# An antibody Fv against a DUF6457 domain

The target was a DUF6457 domain-containing protein from Microbacteriaceae.

Target sequence: MTTDAPTPAELDEWVARLAPELGLDAADVPTGRVLDLARDVAHGVARPGAPVSAFVVGLAVGRGLDLDEALARVDALLAERRD

Starting Fv, with the heavy (H:) and light (L:) chains each numbered sequentially: VH: EVQLLESGGGLVQPGGSLRLSCAASGFTFSDSDMGWVRQAPGKGLEWVSSIESSKNRPYYADSVKGRFTISRDNSKNTLYLQMNSLRAEDTAVYYCAKTVSDALVIYFDYWGQGTLVTVSS VL: DIQMTQSPSSLSASVGDRVTITCRASQYIINYVNWYQQKPGKAPKLLIYSASTLHSGVPSRFSGSGSGTDFTLTISSLQPEDFATYYCQQDYKYPLTFGQGTKVEIK

The two are predicted to dock like this:
Amino acid sequence: MTTDAPTPAELDEWVARLAPELGLDAADVPTGRVLDLARDVAHGVARPGAPVSAFVVGLAVGRGLDLDEALARVDALLAERRD
Amino acid sequence: EVQLLESGGGLVQPGGSLRLSCAASGFTFSDSDMGWVRQAPGKGLEWVSSIESSKNRPYYADSVKGRFTISRDNSKNTLYLQMNSLRAEDTAVYYCAKTVSDALVIYFDYWGQGTLVTVSS
Amino acid sequence: DIQMTQSPSSLSASVGDRVTITCRASQYIINYVNWYQQKPGKAPKLLIYSASTLHSGVPSRFSGSGSGTDFTLTISSLQPEDFATYYCQQDYKYPLTFGQGTKVEIK
Repeated sequence: MTTDAPTPAELDEWVARLAPELGLDAADVPTGRVLDLARDVAHGVARPGAPVSAFVVGLAVGRGLDLDEALARVDALLAERRD
Repeated sequence: EVQLLESGGGLVQPGGSLRLSCAASGFTFSDSDMGWVRQAPGKGLEWVSSIESSKNRPYYADSVKGRFTISRDNSKNTLYLQMNSLRAEDTAVYYCAKTVSDALVIYFDYWGQGTLVTVSS
Repeated sequence: DIQMTQSPSSLSASVGDRVTITCRASQYIINYVNWYQQKPGKAPKLLIYSASTLHSGVPSRFSGSGSGTDFTLTISSLQPEDFATYYCQQDYKYPLTFGQGTKVEIK
């Protein structure tokens, strides 16, 4: 699926180390959903949009936007571009 | 070992239709985006279409939008290209190709040997 | 759409020569450039991805460089099996686009 991407286990291990360093609970990190978002943006917009979009969604969720709502809004924008 | 085998090419009149198939083996087909790239005789490479592994979203070159349909059947490890309203400029060798299993990568790491489509009256 | 312009269209070289092929993108594409080799009657083979990373099994005499809009494929010491046509290709975004190709011939 991805070039040089870590396996799910290796990525989970990384998140398990990174999240506490930033004062977060690794169990709250929606890795699979973020990977889906990244893939959708890379295909629908451009490859470098993936990390930028993940960061923007993270900012919005950090400010209190529900993750499901944030992802639904991204999906709507991507669908509009496809038309 | 990765293998991609195209079939379905042949001679067809302008306005006709052909369906290309690509039988895949040696990798987990359902994890890879797939695509078609063509090469007219004596010319360079032209991307035709790609299809996602996860959501089956298709992408097309402008030159084929509305006339070609890419699809896949993961249970048969097979990629398809339905080509309708064929034109002389569609004459080419059509290569099946796969991406690396990576959500962010859309380039092709392995290619089949191609199948020739000739559109002439 | 992103246009990829290769230079030169063809070149003649001797075994042992250093060969340089350039590719220019019509917009900034960071390092999302790949290089393919194609021998007559054969399918293309991936050589380099992400501008400078060698694909598995590719000899170290091949190298890639550049970022932004200007990219280079270099063969440091040309071998008999390297006479082929080389294509650059961007995968920054769809639609994927190729350069027109550079044919490397025996001098």

Every structure here was predicted, and every effect on binding was a model's judgment of the interface, not a measurement.

## The heavy chain's first two loops

We began with H:Asp33 to Trp, in CDR-H1, and computed binding went down. The aspartate had made a salt bridge with target Arg39 and a hydrogen bond to target His43. With tryptophan, the model could not place the antibody reliably. A bulky, uncharged ring was probably a poor substitute at so polar a spot.

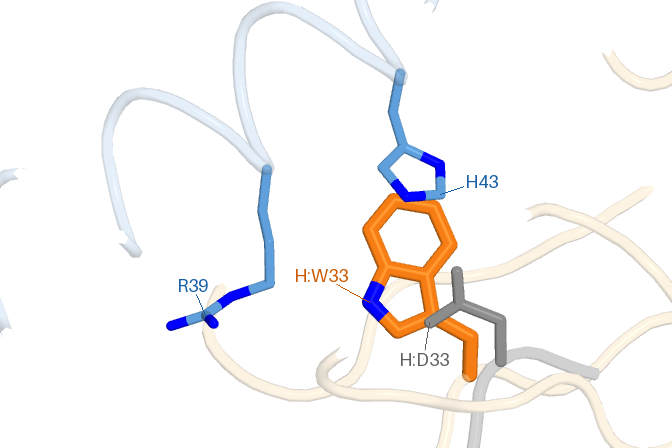
H:Asp33 to Trp beside target Arg39 and His43, with the old side chain gray, the new one orange and target residues blue. Dashes in these pictures mark polar contacts in a single prediction; only those that persist from model to model count as bonds in the text.

Step 2, H:Ser54 to Tyr in CDR-H2, left computed binding about level. Serine had only grazed target Arg39, whereas tyrosine lay against Arg39 and Asp36 and hydrogen-bonded to the latter. So extra contact did not guarantee a gain, and the starting design remained the current lead.

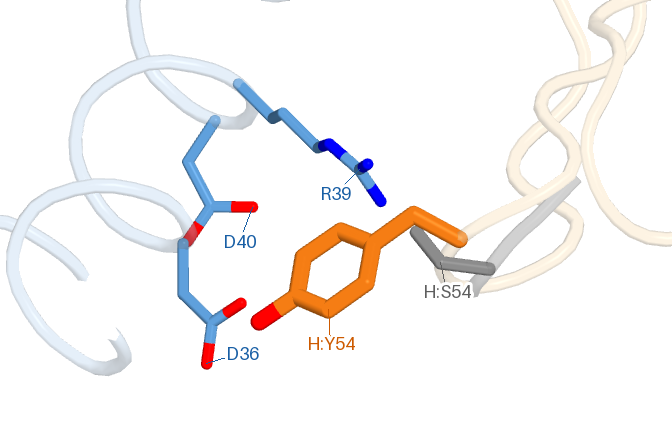
H:Ser54 to Tyr, with target Asp36, Arg39 and Asp40.

## The light chain at Arg47 and Pro48

In step 3, L:Tyr32 to Lys sent computed binding sharply down. This CDR-L1 ring had rested against target Arg47 and Pro48, and the variant had no dependable pose. Lysine removed a flat surface and brought positive charge toward an arginine, either of which could have hurt.

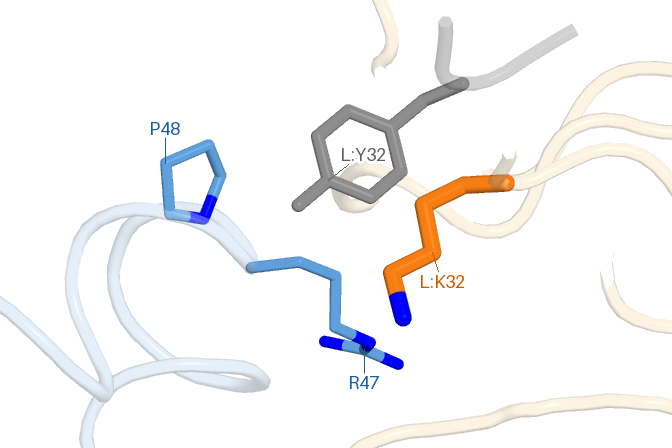
L:Tyr32 to Lys, with target Arg47 and Pro48.

Step 4 took L:Tyr92 to Asn, in CDR-L3, and computed binding hardly moved. Contact with target Ala46 went, but contact with Pro48 survived, as did the backbone-to-backbone hydrogen bond with Arg47. Such a bond needs no particular side chain, which may explain the tolerance. The tyrosine stayed.

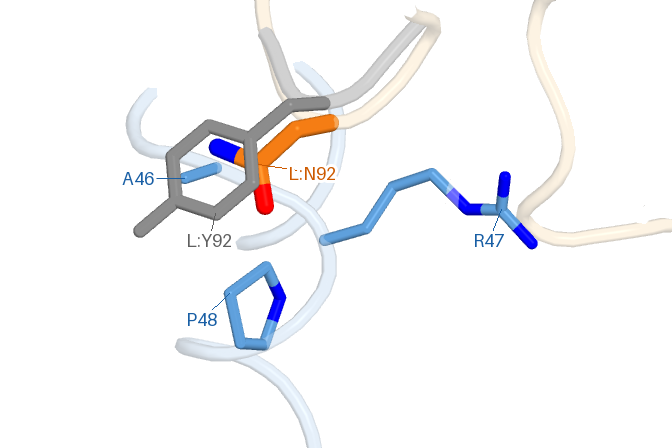
L:Tyr92 to Asn, with target Ala46, Arg47 and Pro48.

## CDR-H3 and CDR-H2

With H:Ile106 to Leu, step 5, computed binding went up, and the variant became the current lead. Both CDR-H3 side chains leaned on target Arg47, and elsewhere H:Lys55 settled against target Asp40. Leucine branches farther from the backbone and perhaps fitted more comfortably, though the contacts gave no clear reason.

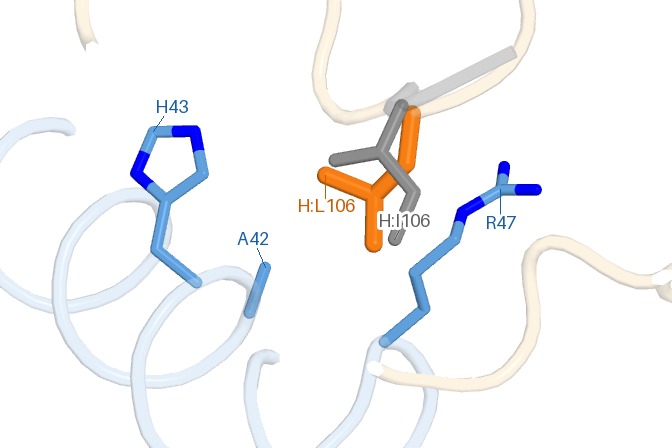
H:Ile106 to Leu, with target Ala42, His43 and Arg47.

Step 6, H:Ser54 to Arg, made no real difference to computed binding and was set aside. Where serine had no lasting contact, arginine formed a salt bridge with target Asp36. It also lay against the positively charged Arg39, so attraction and repulsion may have cancelled.

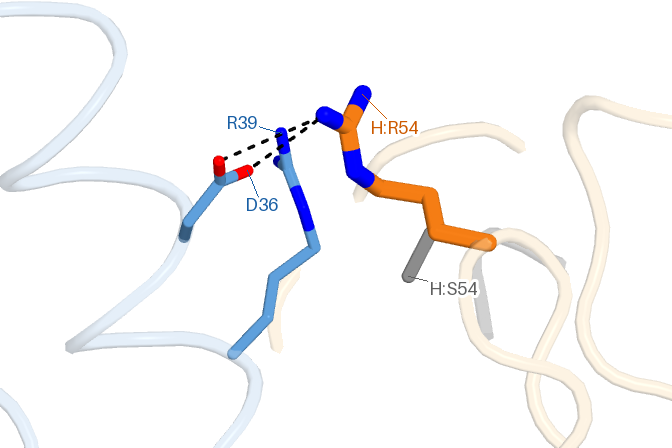
H:Ser54 to Arg, with target Asp36 and Arg39.

Step 7 combined H:Ser54 to Arg, H:Asp102 to Asn, H:Leu104 to Glu and H:Val105 to Ile. Computed binding rose, and all four entered the current lead. In a shifted pose, H:Arg54 formed salt bridges with both Asp36 and Asp40 of the target. H:Asn102 made a backbone hydrogen bond to target Arg39, where the aspartate had merely brushed Ala5. H:Glu104 kept leucine's contacts with target Ala38, Arg39 and Arg47 and added a salt bridge to Arg47, while H:Ile105 touched Arg47 as valine had.

Nearby, H:Lys55 gained a salt bridge to target Asp75, while H:Arg57 lost its own to Asp40 and H:Glu52 lost a hydrogen bond to His43. Better charge matching was a plausible explanation, but no single mutation could take the credit.

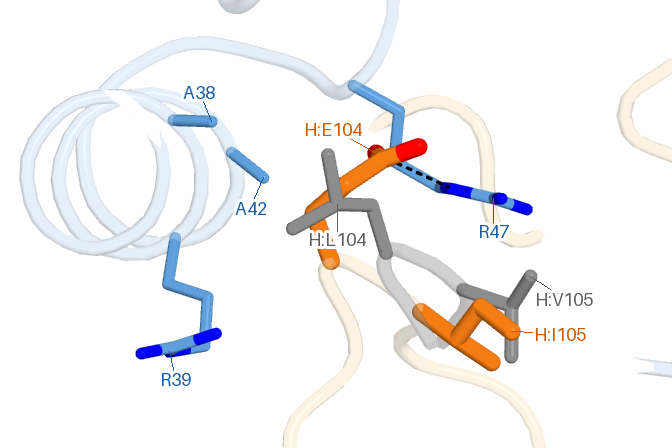
H:Leu104 to Glu and H:Val105 to Ile, with target Ala38, Arg39, Ala42 and Arg47.

## Both chains around His43 and Arg47

Step 8 brought H:Tyr59 to Ile, H:Asn102 to Met, H:Tyr107 to Asp and L:Tyr92 to Phe, and computed binding fell steeply. H:Ile59 lost the tyrosine's contact with target His43 and its hydrogen bond to Arg82. H:Met102 lost the backbone hydrogen bond to Arg39, and H:Asp107 gave up a faint touch on Arg47. L:Phe92 preserved its predecessor's contacts, so suspicion fell on the heavy-chain mutations as a group.

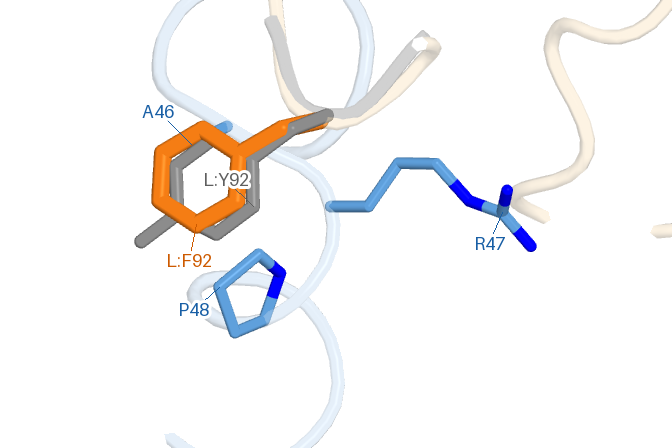
L:Tyr92 to Phe, with target Ala46, Arg47 and Pro48.

Step 9 was L:Tyr32 to Asn, and computed binding went far down. Asparagine hydrogen-bonded to target Arg47 but no longer covered it or Pro48, and H:Glu104 lost its salt bridge. Since asparagine is neutral, the trouble with lysine had probably gone beyond charge.

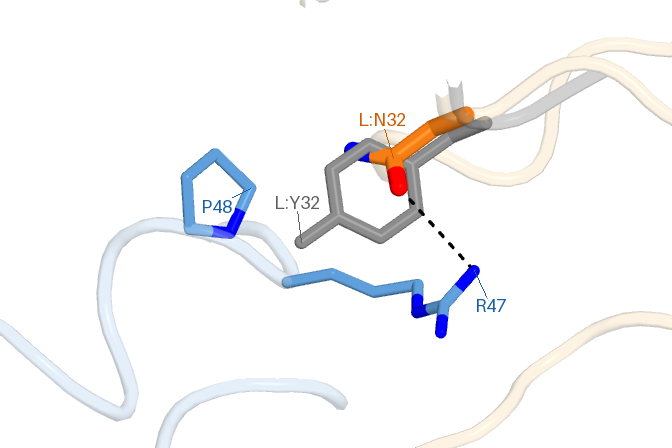
L:Tyr32 to Asn, with target Arg47 and Pro48.

In step 10 came H:Arg57 to Gln, H:Tyr107 to Pro, L:Leu54 to Phe and L:Tyr92 to Arg, with a large drop in computed binding. No trustworthy pose emerged, so we could not assign blame. Proline might have distorted CDR-H3, or L:Arg92 might have repelled target Arg47. Of the other two, H:Arg57 had touched target Arg82, and L:Leu54 had made no steady contact.

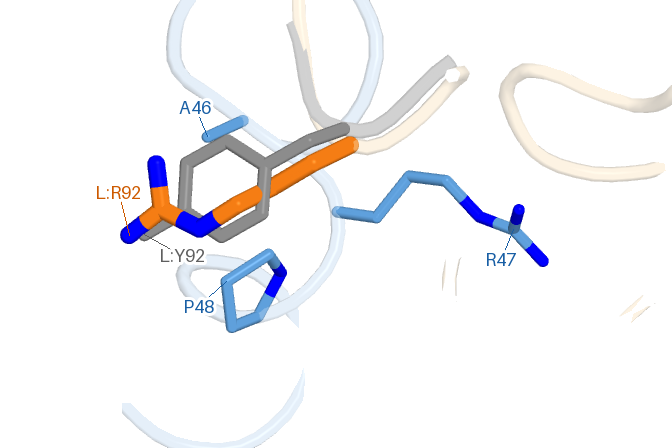
L:Tyr92 to Arg, with target Ala46, Arg47 and Pro48.

H:Leu106 to Asp, step 11, also drove computed binding far down. Aspartate still touched target Arg47 and even added a salt bridge. But the pose moved, and although some polar contacts formed, H:Lys55 lost its bridge to target Asp75 and H:Asp33 its packing against His43. This position seemed to prefer a hydrophobic side chain, perhaps because stripping water from a carboxylate cost more than the ion pair repaid.

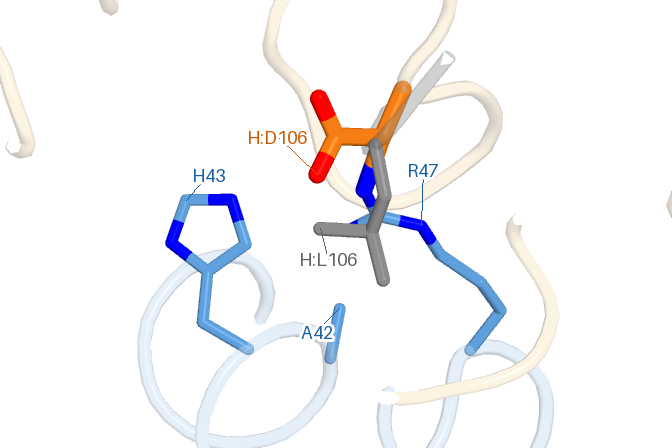
H:Leu106 to Asp, with target Ala42, His43 and Arg47.

Step 12 lengthened H:Asp33 to Glu, and computed binding declined. Both acids lay against target His43 and hydrogen-bonded to it. Elsewhere, H:Arg57 gained a salt bridge to target Asp75, and H:Tyr59 lost its hydrogen bond to Arg82. The contacts did not settle the cause, but alongside tryptophan, the result suggested little room for anything larger than aspartate.

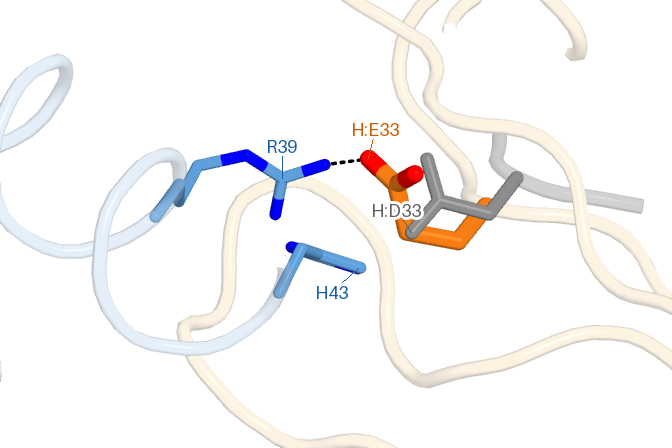
H:Asp33 to Glu, with target Arg39 and His43.

## From Arg82 across to the target's N-terminus

For step 13, H:Arg57 to Ile in CDR-H2, computed binding went up, giving a new current lead. The arginine, its bridge to target Asp40 already gone, had been pressed against target Arg82, like charge against like. Isoleucine kept the contact without the charge. Relief from repulsion apparently outweighed the loss of hydrogen bonds to Arg82 from H:Pro58 and H:Tyr59.

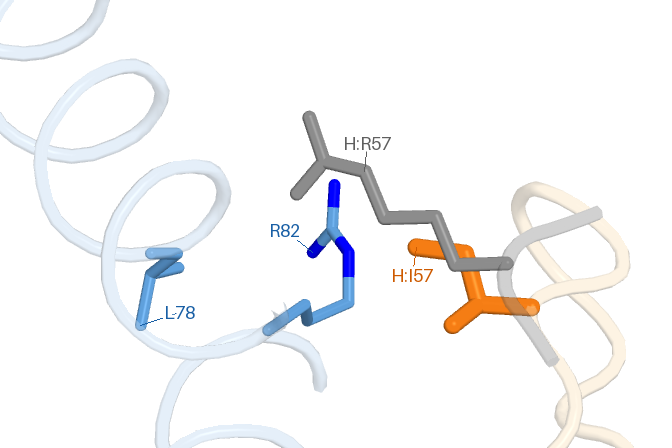
H:Arg57 to Ile, with target Leu78 and Arg82.

Step 14, L:Tyr32 to Asp, lowered computed binding dramatically. Aspartate formed a salt bridge with target Arg47, but the ring's packing against Arg47 and Pro48 vanished, along with the bridge from H:Glu104. Positive, neutral and negative replacements had now all fared badly, pointing to the ring itself.

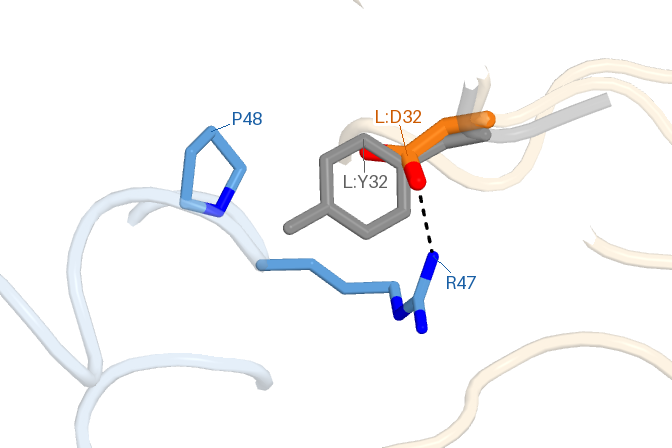
L:Tyr32 to Asp, with target Arg47 and Pro48.

Computed binding held roughly steady in step 15, H:Lys98 to Tyr, which was not kept. Lysine, at the base of CDR-H3, had rested on target Met1, and tyrosine only skimmed it. Meanwhile H:Glu104 traded its Arg39 contact and Arg47 salt bridge for contacts with target Ala42 and Ala50. That bridge thus looked dispensable, and its loss alone was unlikely to explain the results at L:Tyr32.

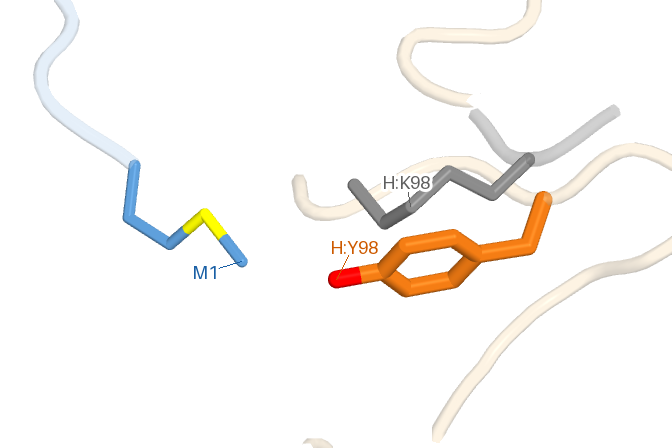
H:Lys98 to Tyr, with target Met1.

Step 16 joined H:Asp33 to Ser, H:Lys55 to His, H:Leu106 to Gln and L:Tyr92 to Asp, and computed binding plunged. The model found no convincing placement. The original residues had supplied a hydrogen bond to target His43, salt bridges to Asp40 and Asp75, and packing along His43, Ala46, Arg47 and Pro48. With so much disturbed at once, no mutation could be singled out.

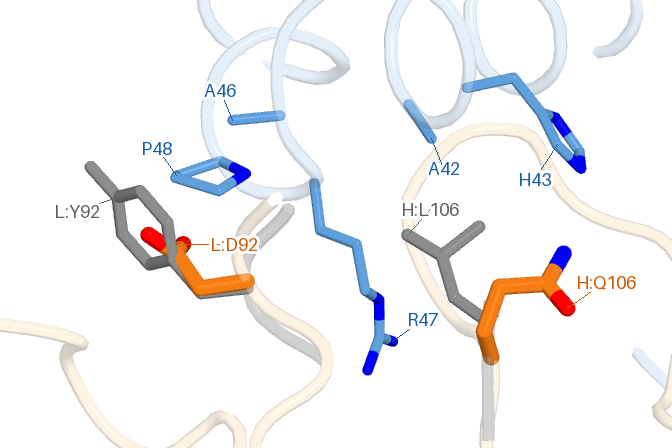
L:Tyr92 to Asp and H:Leu106 to Gln, laid onto the earlier design's pose, with target Ala42, His43, Ala46, Arg47 and Pro48.

## What the target asked of a binder

The best design came from step 13, with a confidently modelled interface and computed binding far above the start. It carried H:Arg54, H:Ile57, H:Asn102, H:Glu104, H:Ile105 and H:Leu106, with the light chain unchanged.

Its sequence: VH: EVQLLESGGGLVQPGGSLRLSCAASGFTFSDSDMGWVRQAPGKGLEWVSSIESRKNIPYYADSVKGRFTISRDNSKNTLYLQMNSLRAEDTAVYYCAKTVSNAEILYFDYWGQGTLVTVSS VL: DIQMTQSPSSLSASVGDRVTITCRASQYIINYVNWYQQKPGKAPKLLIYSASTLHSGVPSRFSGSGSGTDFTLTISSLQPEDFATYYCQQDYKYPLTFGQGTKVEIK

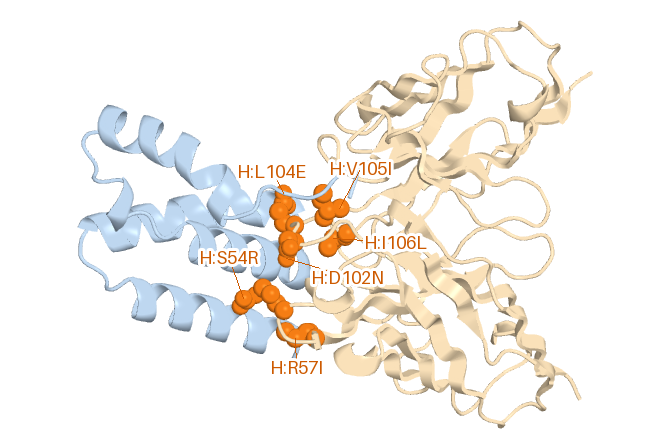
The whole final complex, with the target pale blue, the binder pale orange and side chains that differ from the start as orange spheres.

The predictions favored enclosing target Arg47 and Pro48 with an aromatic ring at L:32 and hydrophobic side chains at H:105 and H:106, where leucine did best. The acids L:Asp91 and H:Glu104 paired with Arg47, and L:92 supplied a backbone hydrogen bond while tolerating a smaller side chain.

At target His43, they favored a short acid at H:33, with H:Tyr59 and L:Tyr94 also in contact. Positive charges at H:54 and H:55 matched the target's Asp36, Asp40 and Asp75, although H:Arg54 was part of a gain only in combination. Beside target Arg82, a hydrophobic residue suited H:57.

What the predictions discouraged was enlarging H:Asp33, leaving an unpaired positive charge against Arg82, and exchanging the packing of L:Tyr32 or H:Leu106 for polar contacts, even when the exchange made a new salt bridge.